Client: The target is a Rap1a immunity protein domain-containing protein from Gammaproteobacteria: MKKIMLIAVLCFSTPFVFASGHDLLDEEACKETKEGIGYFLGVADYLFKENEKNNTRMQTEEERKANEEELLGGAIAFSQLAANYSTVYEVWCKD

The starting binder is an antibody Fv: VH: QVQLVQSGAEVKKPGSSVKVSCKASGYNIKYFTMHWVRQAPGQGLEWMGIIHPYFDQAYYNQRFKGRVTITADESTSTAYMELSSLRSEDTAVYYCARGSPATGAILYWGQGTLVTVSS VL: DIVMTQTPLSLSVTPGQPASISCRSSQSLLDINGNNALHWYLQKPGQSPQLLIYKASNRLSGVPDRFSGSGSGTDFTLKISRVEAEDVGVYYCMQTLQTPYTFGQGTKLEIK

The predicted pose of the binder on its target:
Amino acid sequence: MKKIMLIAVLCFSTPFVFASGHDLLDEEACKETKEGIGYFLGVADYLFKENEKNNTRMQTEEERKANEEELLGGAIAFSQLAANYSTVYEVWCKD
Amino acid sequence: QVQLVQSGAEVKKPGSSVKVSCKASGYNIKYFTMHWVRQAPGQGLEWMGIIHPYFDQAYYNQRFKGRVTITADESTSTAYMELSSLRSEDTAVYYCARGSPATGAILYWGQGTLVTVSS
Amino acid sequence: DIVMTQTPLSLSVTPGQPASISCRSSQSLLDINGNNALHWYLQKPGQSPQLLIYKASNRLSGVPDRFSGSGSGTDFTLKISRVEAEDVGVYYCMQTLQTPYTFGQGTKLEIK
Repeated sequence: MKKIMLIAVLCFSTPFVFASGHDLLDEEACKETKEGIGYFLGVADYLFKENEKNNTRMQTEEERKANEEELLGGAIAFSQLAANYSTVYEVWCKD
Repeated sequence: QVQLVQSGAEVKKPGSSVKVSCKASGYNIKYFTMHWVRQAPGQGLEWMGIIHPYFDQAYYNQRFKGRVTITADESTSTAYMELSSLRSEDTAVYYCARGSPATGAILYWGQGTLVTVSS
Repeated sequence: DIVMTQTPLSLSVTPGQPASISCRSSQSLLDINGNNALHWYLQKPGQSPQLLIYKASNRLSGVPDRFSGSGSGTDFTLKISRVEAEDVGVYYCMQTLQTPYTFGQGTKLEIK
């Protein structure tokens, strides 16, 4: 369960199935959500730092831009995942 | 530079197992998914499974469940795919391939490892 | 499993002429962000696959602009505006919306 939520960009593509009556996510799902936020922030931090190294490397502008596209694009995507899952946590786990 | 270098070709008998290695360099293997994809001679691409090394969690294509094991060793920066109970139809080129967190696509591919299963 | 269906399976093209390859999925590939989790690869003879187009329409840096992708939901198209000799190989679409990830059957492009 928790590892399915943490695989790649597609973690949130499956709609949540919430019964009527506004049930919160259970304790295990909330723990997984919180751990996922930590992971997403860790990946984003790593990719931002790698892009700083990419900006100081001796290479062509084409090489730099290609590397930047992956590194910075990934860092931004994982920052957005962290923010989205933080919202899920605040709405469905925090009381 | 991101690079994936796979172990050499293997010839195996039916019923045995094979373990293909994929040495990653130029990045930290911990933070990226690794896919395994195979291609039988003259055939298309078939996705076998994926590992997320940070969580040591693998997910498999159901048609290989019970026969395939995918692992990663962060200390050696190497991923592995082991296929057991080999059959002649498992003759294929096996690729490791790294996903891209920016695009959701597979971006970097190993050179492929030919596994031939014959009596 | 999401089934990916490519047409045609084989294509023979005169150099300089356009080519078009269709990919259909058994269910929508739109994610919650409005992105299509559909990617196009080329496998040249004797080589590993290489990424051309990601998320249906985004050309990877370094890929010639004669390649373009379009479509959304369940219907996707890869177009080559003017086929060159170096474009020969097998083209695959792949979905990464949900596991197991799946490829189309492949479209072999040959020069006439």

What does the site look like?

Consultant: All structures and binding effects here are computed, not measured. Antibody residues carry HC or LC for heavy or light chain and are numbered sequentially along each chain; unprefixed residues are the target's.

The site combines helices with a loop near the target's N-terminus. On the helices, HC Y31, HC F32 and HC P101 cover a hydrophobic surface of V43, Y46, L47, G74 and F78, while HC H52, HC Y54 and HC F55 gather around Y39. At an acidic patch, HC R98 forms a salt bridge with E70 and LC Y54 hydrogen-bonds to E69. HC Y59 lies against I4 and I7 in the loop.

Client: How does HC P101Y + LC L97H fare?

Consultant: It ranks lower than the parent sequence, meaning the best design so far. HC P101 in CDR-H3 nestles against L47, G74 and F78, whereas LC L97 only grazes S13. The mutant cannot be placed reliably, so its contacts are unknown. Tyrosine may crowd the proline's niche, but either change could be responsible.

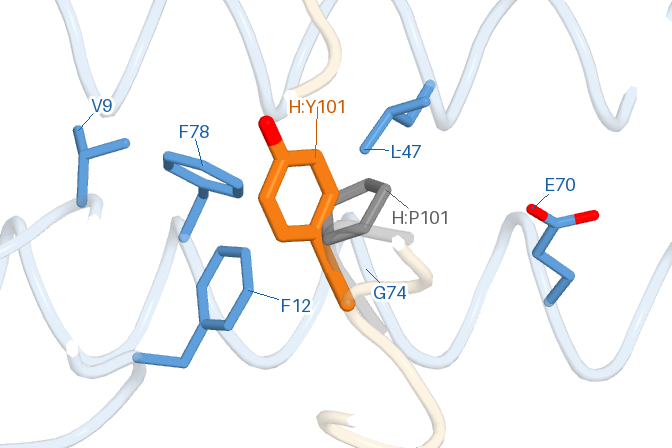
HC P101Y near target L47, G74 and F78, with the old side chain gray, the new one orange and target residues blue. Here and below, any dashes link polar atoms that lie close in one sampled model; the discussion ignores those that don't recur across predictions.

Client: What about HC Y31R?

Consultant: That is predicted to destabilize the complex. The CDR-H1 tyrosine rests on V43 and Y46, and with arginine no dependable binding geometry emerges. A flexible, charged side chain is probably a poor substitute for a ring on this hydrophobic surface.

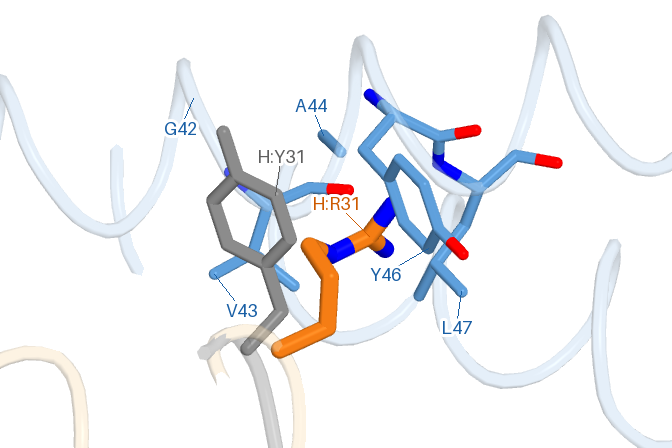
HC Y31R laid onto the parent's pose, near target V43, Y46 and L47.

Client: And HC S100N?

Consultant: The ranking is about the same. Serine in CDR-H3 brushes E70, and the larger asparagine presses against it. Elsewhere, gains and losses may cancel: HC Y108 gains a hydrogen bond to N67, for instance, while HC F32 leaves Y46. Serine stays.

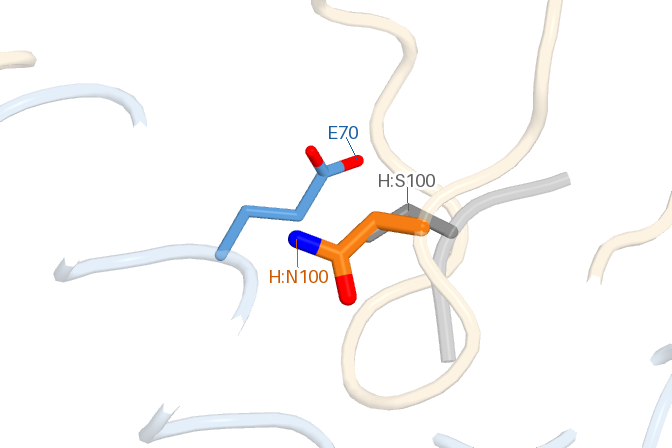
HC S100N beside target E70.

Client: What does LC Y101F do?

Consultant: The modelled interface holds level. This CDR-L3 tyrosine skims L10, and phenylalanine skims L10 and C11, while HC Y59 loses I7. The hydroxyl seems dispensable, but the change is not kept.

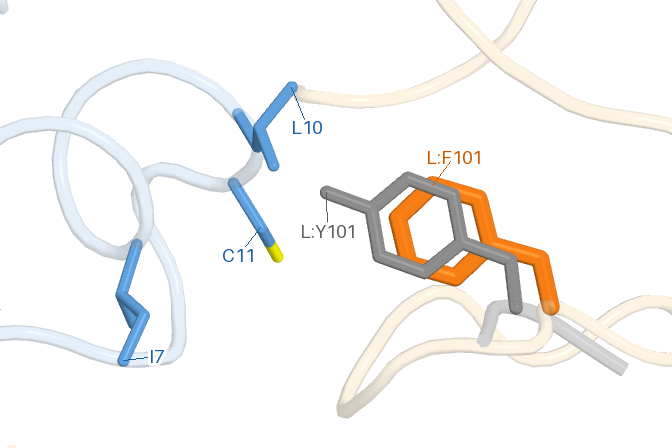
LC Y101F with target I7, L10 and C11.

Client: And LC Y101S?

Consultant: It also ranks alongside the parent sequence and is not adopted. Serine has no lasting target contact, and other contacts rearrange around E70 and the loop. In this pose, even the ring appears to contribute little.

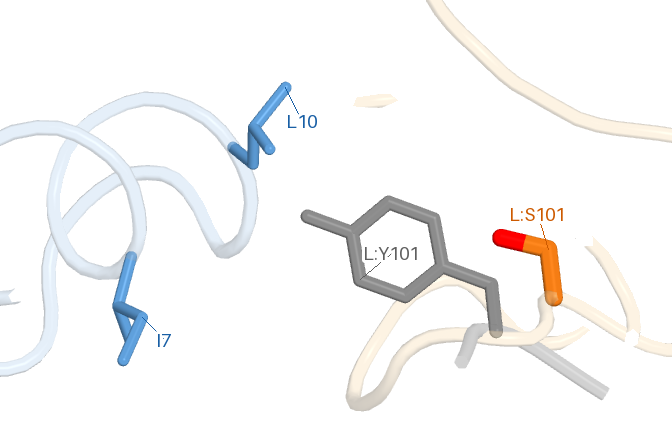
LC Y101S with target I7 and L10.

Client: How about HC A102T + LC Q98Y?

Consultant: This mutant ranks lower. HC A102 sits against E70 and G73, while LC Q98 has no regular partner. The mutant's placement is uncertain. A branched threonine may not fit so close to the helix, though its effect cannot be separated from the tyrosine's.

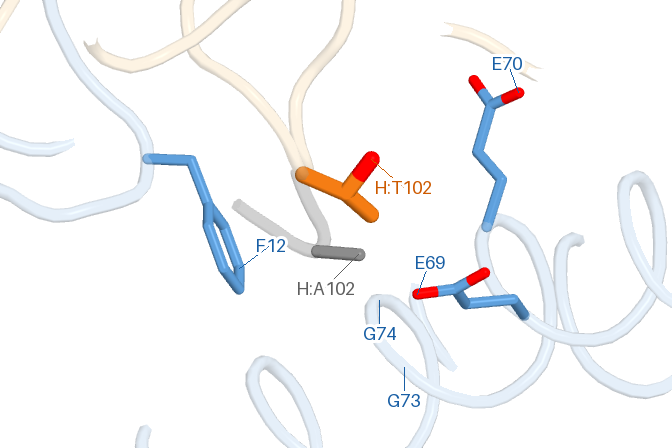
HC A102T near target E70, G73 and G74.

Client: What happens with HC H52Y?

Consultant: The modelled interface improves greatly, and this becomes the parent sequence. The CDR-H2 histidine touches and hydrogen-bonds to Y39; tyrosine instead lies against I7. The antibody shifts, bringing HC F55 onto I7 and HC Y31 onto G42. The larger ring plausibly suits the hydrophobic loop, although the benefit may come from the repositioning as a whole.

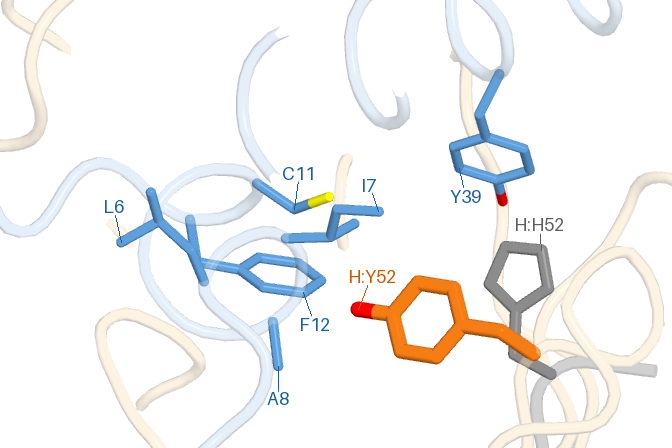
HC H52Y among target L6, I7, F12 and Y39.

Client: What of HC R98L + LC L97E?

Consultant: Together they are predicted to destabilize the complex severely. In the parent sequence, HC R98 pairs with E70 and LC L97 now contacts F12. There is no trustworthy pose for the mutant, but leucine cannot form a salt bridge, and glutamate would put charge beside a hydrophobic ring. Either or both could hurt.

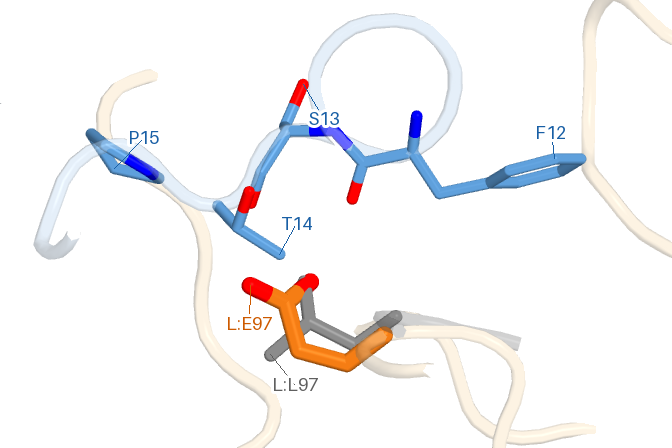
LC L97E laid onto the parent's pose, near target F12, S13 and T14.

Client: How does LC Y101R compare?

Consultant: It ranks lower. The tyrosine now leans on F12, whereas arginine finds no stable partner, and HC F55 loses I7. Since serine is tolerated in the earlier parent, either the ring matters more in the shifted pose or arginine's charge and length are unwelcome here.

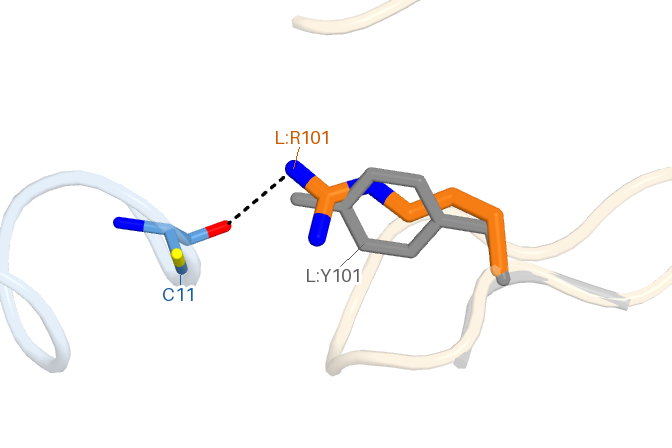
LC Y101R near target C11, with the parent binder laid onto the new pose.

Client: And HC T103Y?

Consultant: It is predicted to stabilize the complex and is carried forward. Threonine makes no persistent contact, but tyrosine reaches from CDR-H3 to lie along E69 and E70 and hydrogen-bond to E69. HC S100 also gains a hydrogen bond to E70, though HC P101 loses L47. A long side chain tipped with a donor seems well matched to these glutamates.

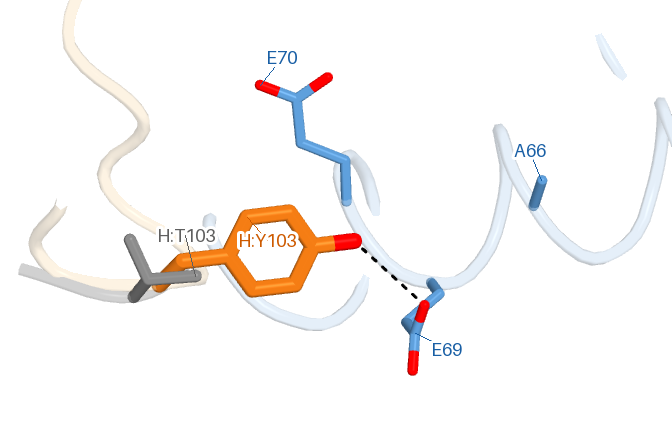
HC T103Y beside target A66, E69 and E70.

Client: What does LC D31N give?

Consultant: The ranking hardly moves, so aspartate stays. Neither side chain at this CDR-L1 position engages the target consistently, which may be why removing the charge matters little.

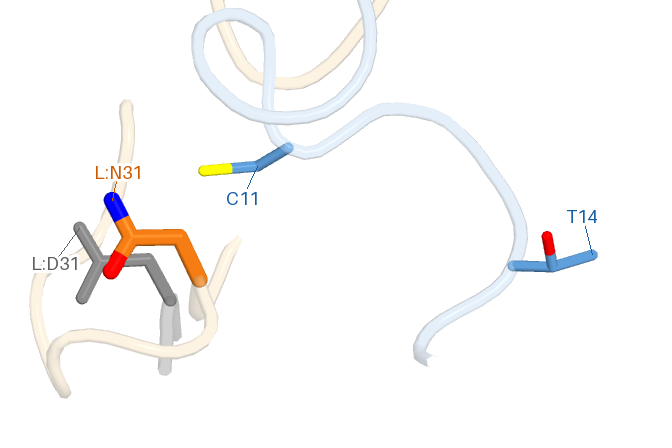
LC D31N near target C11 and T14.

Client: What about HC P101V + HC A102S?

Consultant: The modelled interface deteriorates sharply. Valine keeps proline's contact with F78, and serine keeps alanine's with E70 and G73, adding a hydrogen bond to the E70 backbone. HC Y31 loses G42, but CDR-H2 gains loop contacts. The contacts do not explain so large a drop; losing proline's rigidity or burying a polar group might.

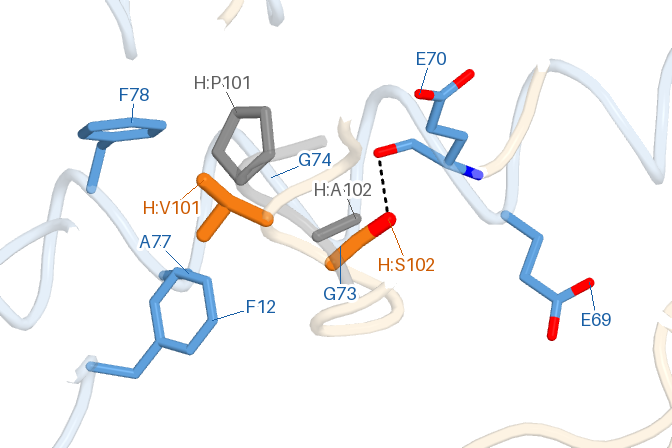
HC P101V + HC A102S with target E70, G73 and F78.

Client: How does HC Y27H + LC I32S do?

Consultant: It ranks higher, and both changes join the parent sequence. At HC position 27, either ring only brushes Y46. LC I32 grazes T14, whereas serine hydrogen-bonds to its backbone, and HC P101 regains L47. A small polar side chain may suit that exposed backbone, but neither change is assessed alone.

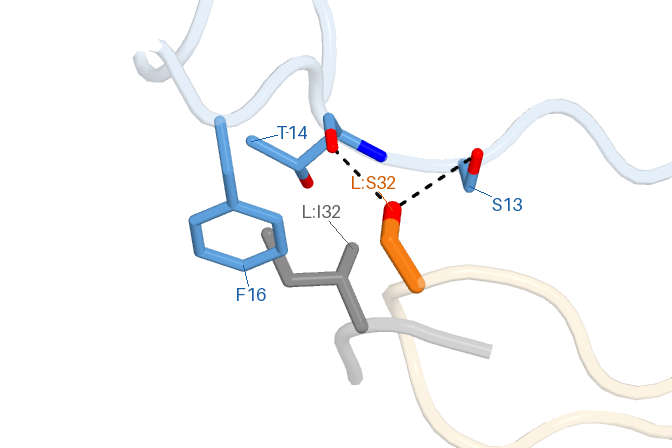
LC I32S beside target S13, T14 and F16.

Client: And LC N33T?

Consultant: Predicted stability is essentially unchanged, and asparagine is retained. It hydrogen-bonds to the F12 backbone, while threonine has no settled contact and the pose moves. That bond appears dispensable, or the movement compensates for it.

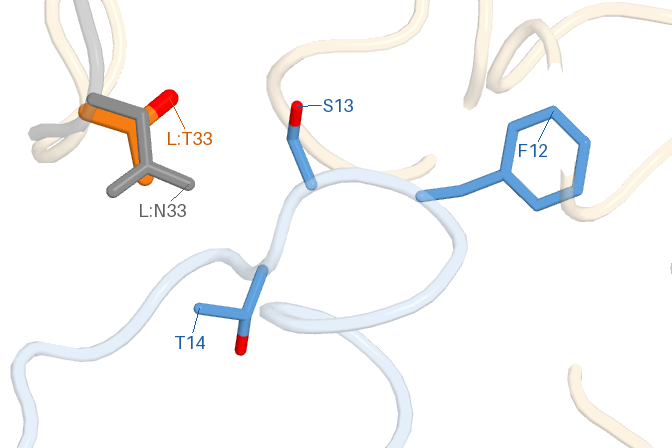
LC N33T beside target F12, S13 and T14.

Client: What comes of HC F55L + HC P101F?

Consultant: This mutant ranks far lower. HC L55 preserves the old contacts with M5 and Y39. HC F101 still meets F78 but trades L47 for F12, and the antibody shifts. Bulk there may displace CDR-H3, yet the ring lost at HC position 55 could also matter.

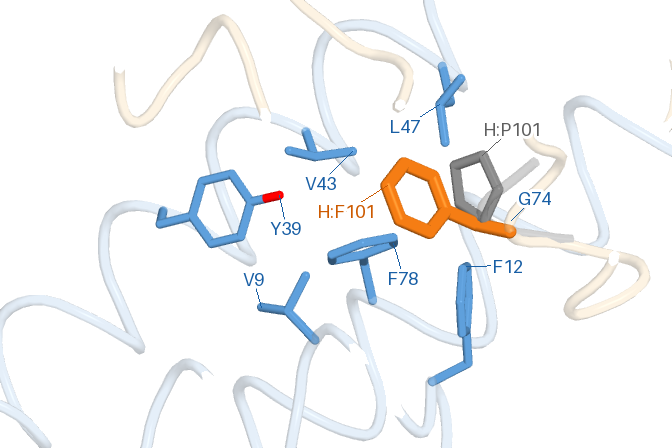
HC P101F among target F12, L47 and F78.

Client: How about HC Y103H?

Consultant: It is predicted to destabilize the complex. Histidine keeps neither tyrosine's hydrogen bond to E69 nor its packing along E69 and E70. The pose shifts, and HC S100 loses its bond to E70, although LC Y54 picks up E69. Like threonine, histidine probably lacks the reach.

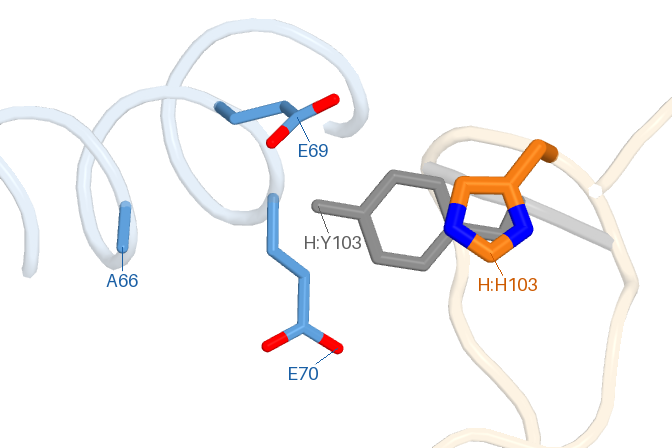
HC Y103H beside target A66, E69 and E70.

Client: Which design ranks highest overall?

Consultant: The one with HC Y27H + HC H52Y + HC T103Y + LC I32S, which ranks far above the start and has a confidently predicted interface: VH: QVQLVQSGAEVKKPGSSVKVSCKASGHNIKYFTMHWVRQAPGQGLEWMGIIYPYFDQAYYNQRFKGRVTITADESTSTAYMELSSLRSEDTAVYYCARGSPAYGAILYWGQGTLVTVSS VL: DIVMTQTPLSLSVTPGQPASISCRSSQSLLDSNGNNALHWYLQKPGQSPQLLIYKASNRLSGVPDRFSGSGSGTDFTLKISRVEAEDVGVYYCMQTLQTPYTFGQGTKLEIK

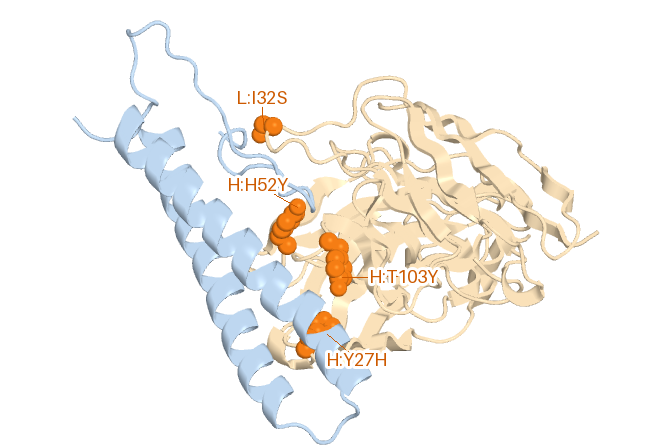
The whole final complex, with the target pale blue, the binder pale orange and side chains that differ from the start as orange spheres.

Client: So what does this target want from a binder?

Consultant: The predictions favor aromatic rings on the hydrophobic helical surface: HC Y31 and HC F32 around Y46, and HC Y54 and HC F55 on Y39. They strongly prefer tyrosine to histidine at HC position 52, perhaps for its effect on the pose, since it is not a main contact in the final model.

At the acidic patch, they favor a positive charge and hydrogen-bond donors, with HC R98 and HC S100 engaging E70 and HC Y103 reaching E69. Compact HC P101 and HC A102 fit against the helices. Along the target loop, small polar LC S32 and LC N33 bond to backbone, though the latter tolerates threonine.

They argue against arginine at HC position 31 or LC position 101, and histidine at HC position 103. Every mutant replacing HC R98, HC P101, HC A102 or LC L97 also ranks lower, so these are best kept, although that evidence comes entirely from paired changes.